# A helical minibinder against a phage tail spike protein

The target is a Bacillota phage tail spike protein, possibly a single domain of it: MYTILDPDLNVCGVLDLDGKGCKFYNDIRSTKIADDQGKIWSDTLQISVPYGYRETAYMTNGYHLLKQGDDGRFYCYRIFSPEDEAAGSTHTKTVQAINLLAWDLTHIYVQPKTFSAANSQDAFEYILQRSGWEIGENDFFGGVKSLEFSSGNNAQYWLDQLTTQFSVEIRAYVEVYNGKIVRKLIDIVEELGESEGRRFEYSHDLLGVTRTGDDSQMYTKLY

The starting binder has 65 residues: SGEDMIAMARELKELYRRGDEPSEELRRRVDRLVEAVENDGDLDPITRNQLHLAIAVIKVLLDRQ

Folding the sequences together gives this model.
């Protein structure tokens, strides 16, 4: 099940495989931790819906999709590109969405600053200011470091730098109260070894069957 | 208890799906669930979140009728 949220993060619709409402098809979640140029966090969602439902109109740029993970946490994706032309199949609409954290941080620039001594809490709080995101859990891995935030970079760039420098991973989730997202949270946790912690895929086909894109990297969800 | 409230939310969604009860009665049951969630100070944050989303979902489903 996916919950649809309007541009103001209020619940406005539901996509469900069971019942009378709008169904969904071929949902694919893709998360990447690193590429050849360093650590780049990416969490994206692609999903298709039929035309002819009230909910079809909500599947557009600026709306959101909410999914509960196996850990019980809610993961929120902002729709940024309805690919109507690419969905040349009759009667379905396909949309692309990105984790709300990545969307929010891409649009925020970090002012230059030097820390002679900062732990992960100090550093992450600095890049998250004005974002509406707050730190939830923090294990304080990576100790204290001297850090320089140079000009010309957004908060998403610095998120990637800080996860590398402190050897930590993040998970970005939300809390709901009275039909609205009221908290946006980042947990900062120890990086789970030097191993592959790489890409995973999570997919439901027309029958709602879950599948992964790679068996050797099979994380069921939650990072 | 939070477990009982989650079971109640699931039952309400199932009753909606079956269509066996009037929408007005389902809305009254949802309102009682909302009050129970608001008055239970001992709910853990994850369970409280699940209940708030479940309530919002049921309300949206009832509004489609």
């Amino acid at each position: 099940m996916y919950t649809i949220l309007d541009p103001d993060l209020n619940v406005c619709g539901v996509l469900d495989l069971d019942g009378k409402g709008c169904k969904f098809y071929n949902d694919i979640r893709s998360t990447k931790i690193a590429d050849d140029q360093g650590k780049i966090w990416s969490d994206t969602l692609q999903i298709s819906v039929p035309y002819g439902y009230r909910e079809t109109a909500y599947m557009t740029n600026g709306y959101h999709l909410l999914k509960q993970g196996d850990d019980g946490r809610f993961y929120c994706y902002r729709i940024f590109s309805p690919e109507d032309e690419a969905a040349g199949s009759t009667h379905t609409k396909t949309v692309q969405a990105i984790n709300l954290l990545a969307w929010d941080l891409t649009h925020i620039y970090v002012q230059p600053k030097t820390f002679s001594a900062a732990n992960s809490q100090d550093a992450f709080e600095y890049i998250l200011q004005r974002s509406g995101w707050e730190i939830g859990e923090n294990d304080f891995f990576g100790g204290v470091k001297s850090l320089e935030f140079s000009s010309g970079n957004n908060a998403q760039y610095w998120l990637d730098q800080l996860t590398t420098q402190f050897s930590v991973e993040i998970r970005a989730y939300v809390e709901v109260y009275n039909g609205k997202i009221v908290r946006k949270l980042i947990d900062i946790v120890e990086e789970l070894g030097e191993s592959e912690g790489r890409r995973f895929e999570y997919s439901h086909d027309l029958l709602g069957v879950t599948r992964t894109g790679d068996d050797s990297q099979m994380y069921t969800k939650l990072y | 208890s939070g477990e009982d409230m989650i079971a109640m939310a699931r039952e309400l969604k199932e009753l909606y799906r079956r269509g066996d009860e009037p929408s007005e009665e389902l809305r009254r049951r949802v309102d009682r669930l909302v009050e129970a969630v608001e008055n239970d100070g001992d709910l853990d944050p994850i369970t409280r979140n699940q209940l708030h989303l479940a309530i919002a979902v049921i309300k949206v489903l009832l509004d489609r009728q």

The site is mostly β-strand, with target Leu66, Phe74, Val176 and Val14 forming a hydrophobic surface for the binder's third helix. Around it, the first helix reaches the target loop carrying Asp16 and Gly19, the second meets target Tyr177, and the binder's C-terminal end approaches a target helix bearing Arg54 and Glu55.

All structures and binding outcomes here are computed predictions, not measurements. Each mutant is built on and compared with the working design, the best so far, and mutations always refer to the binder.

## The loop edge and its neighbors

The Arg17Asp mutant is predicted to associate with the target more readily than the starting design. Like the arginine, the new first-helix aspartate rests against target Gly19, but it also brings a negative charge near target Asp16. That should be unwelcome, so the local contacts don't explain the gain. Arg17Asp enters the working design.

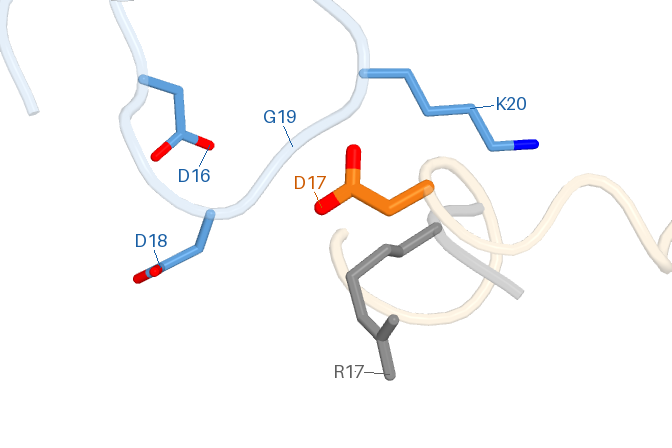
Arg17Asp beside target Asp16, Asp18, Gly19 and Lys20, with the old side chain gray, the new one orange and target residues blue. Only one of the repeated predictions is pictured each time, with dashes for its possible hydrogen bonds; a bond that most other predictions lack is treated as absent in the text.

Leu61Met is predicted to be unfavorable for binding. Late in the third helix, leucine sits against target Val14, which methionine only grazes. The flexible, unbranched chain probably fits this spot less well, and leucine stays.

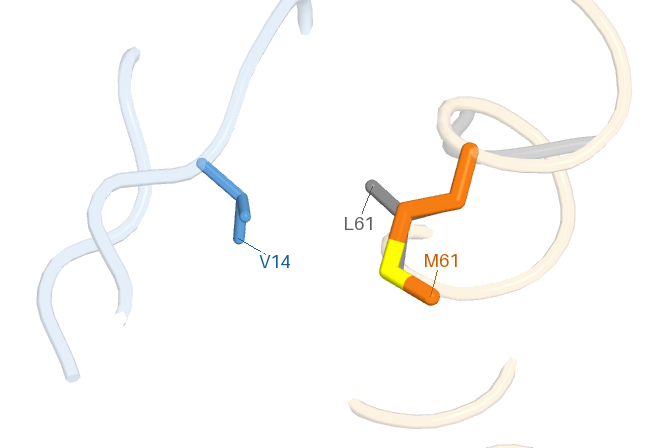
Leu61Met beside target Val14.

Consider Gly19Leu + His52Tyr + Leu61Phe, which is predicted to hurt binding badly. Leu19, in a binder loop, presses on target Lys20, which glycine hardly reached. Tyr52 adds target Val176 to the histidine's contact with Tyr177, and Phe61 touches target Lys20 as well as Val14. However, the binder shifts, and its Lys13 loses the salt bridge to target Asp16. The added bulk may force the move, but no single mutation can be blamed, and none is kept.

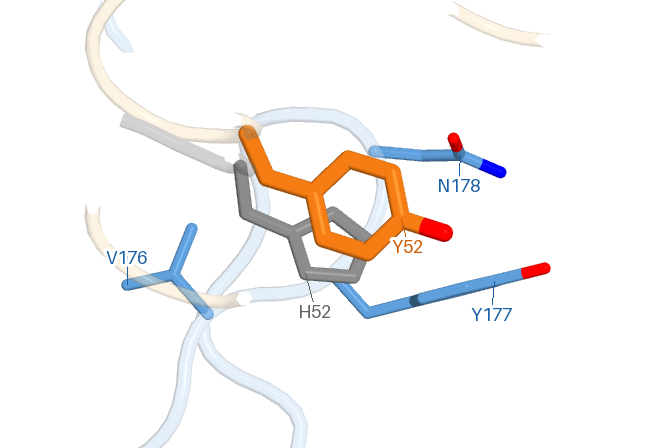
His52Tyr near target Val176, Tyr177 and Asn178, with the old binder laid onto the new pose.

## The hydrophobic center

The computed binding of Leu53Val is far better than that of the working design. In the middle of the third helix, leucine touches target Thr3, Leu66 and Phe74; valine keeps the latter two and trades Thr3 for Val176. Binder Val57 now reaches Thr3, and binder Asn49 gains a hydrogen bond to the backbone of target Val174. The shorter side chain likely lets the helix settle more snugly onto the strands. Leu53Val is carried forward.

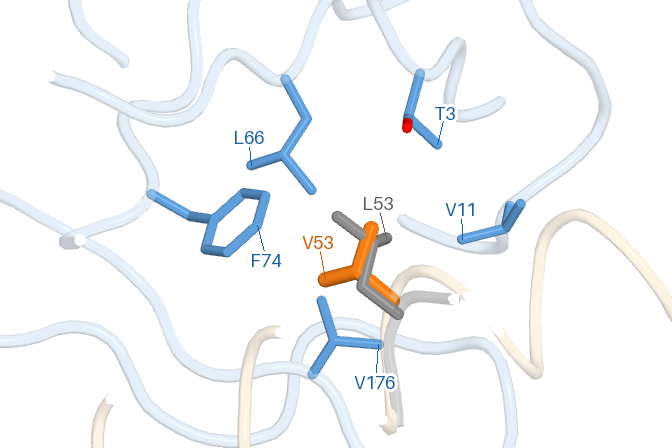
Leu53Val among target Thr3, Val11, Leu66, Phe74 and Val176.

With Gln50Trp, the binder is expected to roughly equal the working design. One turn before Val53, glutamine lies against target Gln68 and Phe74, whereas tryptophan keeps only Phe74. Contacts gained elsewhere, such as binder Ile46 with target Arg73, may offset the loss. Glutamine stays.

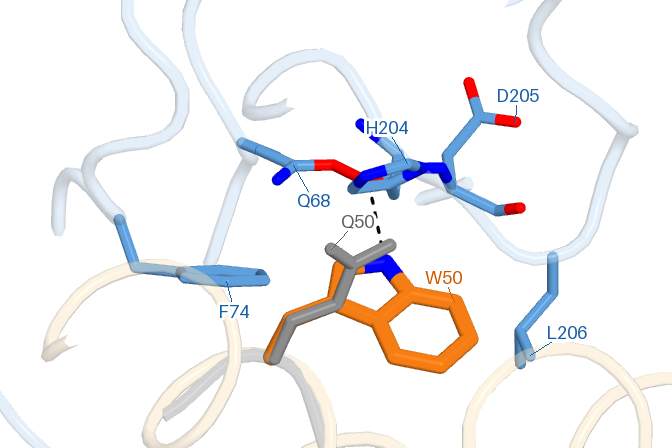
Gln50Trp near target Gln68 and Phe74, with the old binder laid onto the new pose.

## The rim and positions outside the contact

The Arg64Trp mutant is predicted to bind about as strongly as the working design. Near the binder's C-terminus, arginine forms a salt bridge with target Glu55 but also lies against the like-charged Arg54. Tryptophan makes no lasting contact, while binder Asp63 pairs with target Arg54, perhaps compensating. The mutation is not kept.

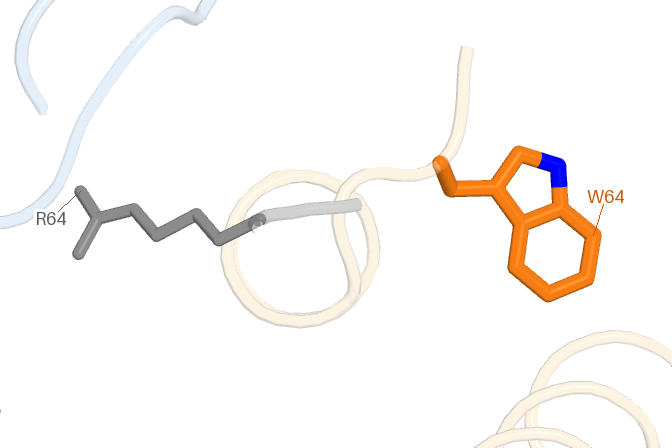
Arg64Trp, with the old binder laid onto the new pose and no target residue close enough to draw.

In the model, the target associates about as readily with Asp17Asn as with the working design. Asparagine keeps the contact with target Gly19 and removes the like-charge pairing with Asp16. Since amide and acid do equally well, the earlier gain may have come from losing arginine. Asp17 remains.

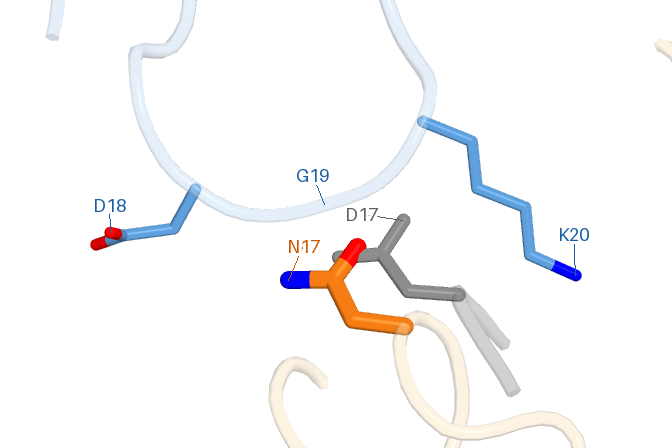
Asp17Asn beside target Asp18, Gly19 and Lys20.

Val34Thr + Asp42Thr + Ala54Ser is predicted to be favorable for binding. These positions lie in the second helix, the following loop and the third helix, and none contacts the target steadily before or after. Binder Arg64 gains a hydrogen bond to the backbone of target Cys12, but that also appeared with Gln50Trp, to no benefit. The effect is presumably indirect and cannot be assigned to one mutation. All three join the working design.

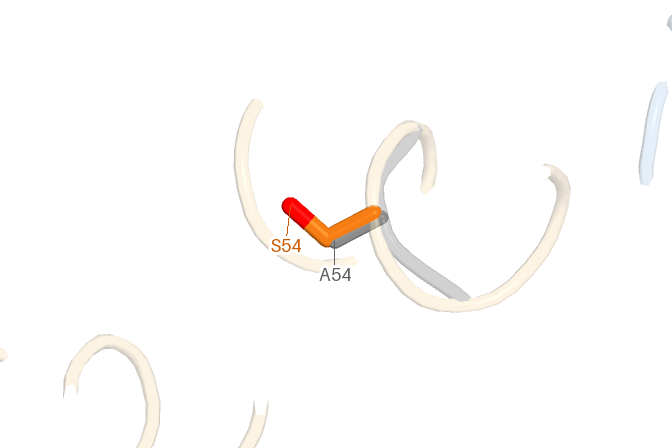
Ala54Ser, with no target residue close enough to draw.

## The C-terminal end of the third helix

Now take Leu61Glu, which hurts predicted binding. Glutamate still touches target Val14, but puts a carboxylate beside that nonpolar side chain and near target Glu55, a plausible double penalty. Binder Arg64 also loses its bond to target Cys12. Leucine is retained.

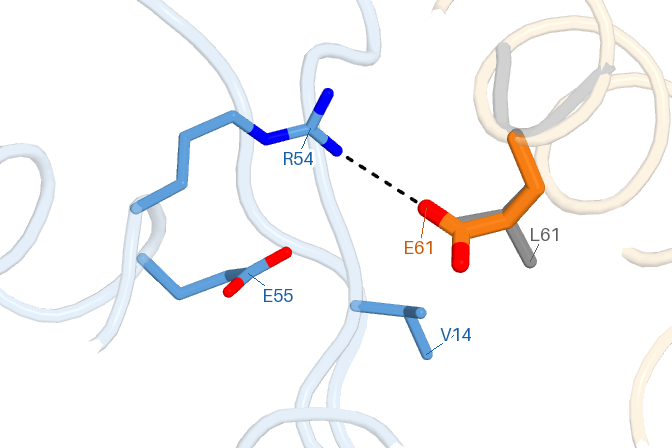
Leu61Glu near target Val14, Arg54 and Glu55.

Leu61Phe, this time alone, has worse computed binding than the working design. The ring keeps target Val14 and reaches Gly21, but binder Gln50 loses target Gln68 and Phe74, and binder Val57 exchanges target Thr3 for Met1. The ring may nudge the helix out of its seat. With methionine and glutamate also worse, leucine's shape seems to matter along with its hydrophobicity, and it stays.

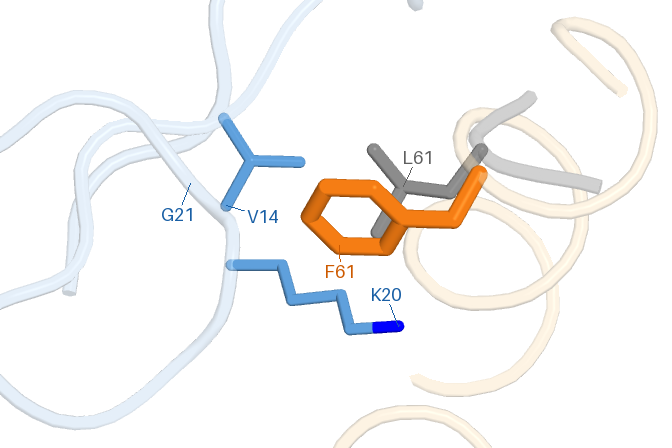
Leu61Phe near target Val14, Lys20 and Gly21.

Arg64Asn is expected to match the working design in binding. Arginine's salt bridge to target Glu55 and hydrogen bond to Cys12 give way to hydrogen bonds with target Arg54, and the repulsion from that residue disappears. This looks like an even trade at a tolerant position. Arg64 remains.

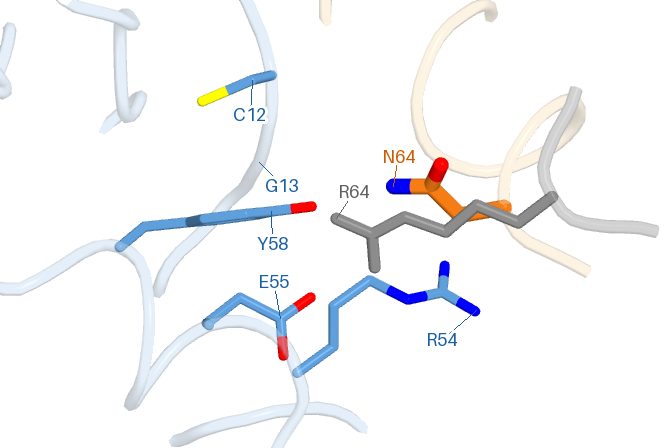
Arg64Asn near target Cys12, Arg54, Glu55 and Tyr58.

## Across the strand surface

The Asn49Leu + Ala56Leu + Arg64Trp mutant is predicted to bind far more weakly than the working design. No reliable pose emerges, so only the old contacts can guide us. Binder Asn49 hydrogen-bonds to the backbone of target Val174 and Val176, which a leucine side chain cannot do, and binder Ala56 fits against target Val11, where leucine may be too large. Arg64Trp was neutral alone on an earlier design, so suspicion falls on the other two without separating them. All are discarded.

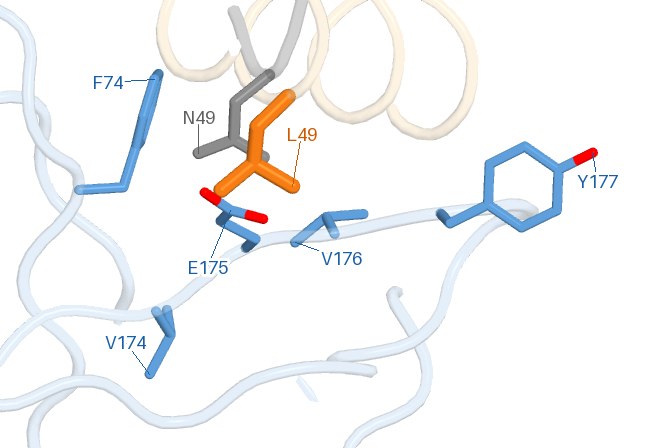
Asn49Leu near target Phe74 and Val174 through Tyr177, with the mutant laid onto the earlier design's pose.

The Glu38Asp mutant is predicted to associate with the target about as readily as the working design. From the second helix, glutamate lies against target Tyr177 and hydrogen-bonds to it, while the shorter aspartate scarcely reaches. That bond apparently contributes little. Glu38 stays.

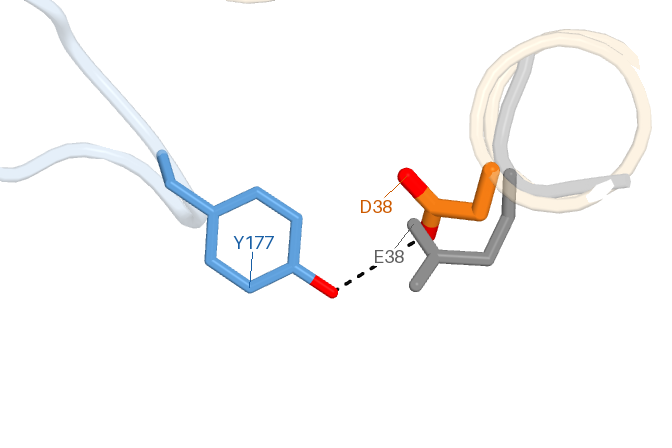
Glu38Asp beside target Tyr177.

Val53Phe is strongly unfavorable for predicted binding. Phenylalanine touches target Thr3, Leu66 and Phe74, as the original leucine did, and gives up valine's contact with Val176. Binder Val57 is again displaced from target Thr3. Both larger residues fare much worse than valine, suggesting that bulk here props the helix off the surface. Valine is retained.

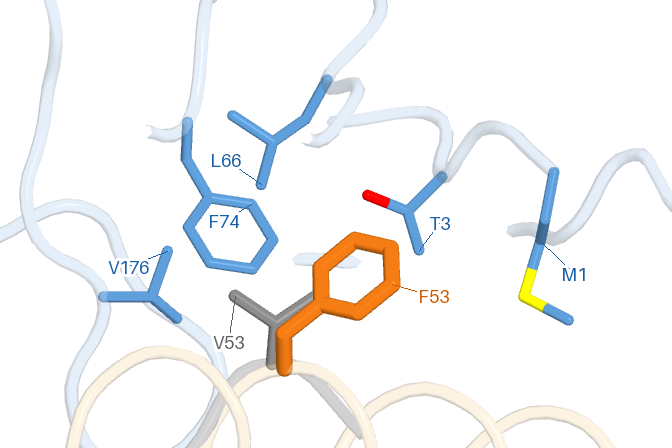
Val53Phe among target Met1, Thr3, Leu66, Phe74 and Val176.

Finally, consider Val57Ile, which leaves predicted binding essentially unchanged. One turn beyond Val53, isoleucine preserves valine's contacts with target Thr3 and Val14 and adds Met1. There seems to be room for the extra carbon but no reward, so Val57 stays.

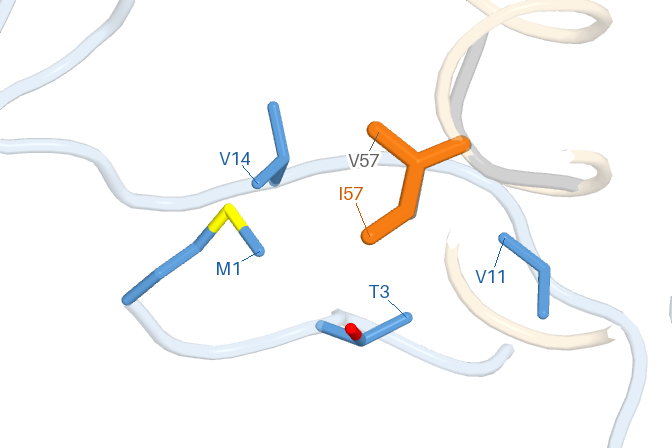
Val57Ile among target Met1, Thr3, Val11 and Val14.

## What the target wants

The best design carries Arg17Asp + Val34Thr + Asp42Thr + Leu53Val + Ala54Ser, has a confidently modelled interface, and is predicted to bind far better than the start: SGEDMIAMARELKELYDRGDEPSEELRRRVDRLTEAVENDGTLDPITRNQLHVSIAVIKVLLDRQ

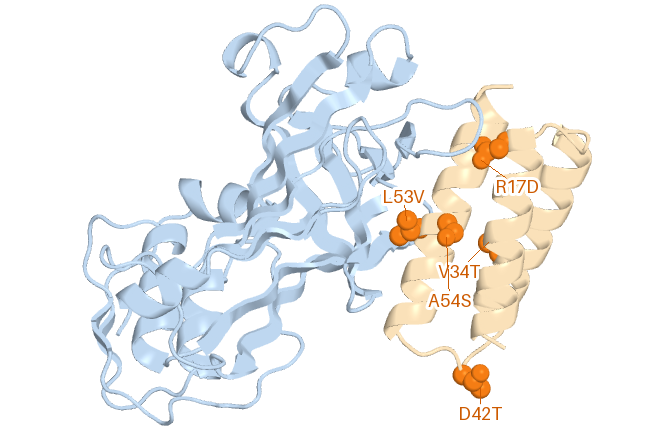
The final complex, with the target pale blue, the binder pale orange and side chains that differ from the start as orange spheres.

The predictions favor a third helix that presents compact aliphatic side chains to the target's strands. The clearest preferences are valine at binder position 53, against target Leu66, Phe74 and Val176, and leucine at 61, against Val14. Valine or isoleucine serves at 57. Binder Asn49, with its bonds to the target backbone, and the small Ala56 look worth preserving, though neither was changed alone. Binder Ile46, His52 and Val60 complete this face, with their individual roles untested.

At the edges, the predictions favor aspartate or asparagine over arginine at binder position 17, and they tolerate the substitutions tried at 38, 50 and 64. Thr34, Thr42 and Ser54 are favored as a set. They argue against leucine or phenylalanine at 53, against methionine, glutamate or phenylalanine at 61, and against the combinations that add bulk at several interface positions at once.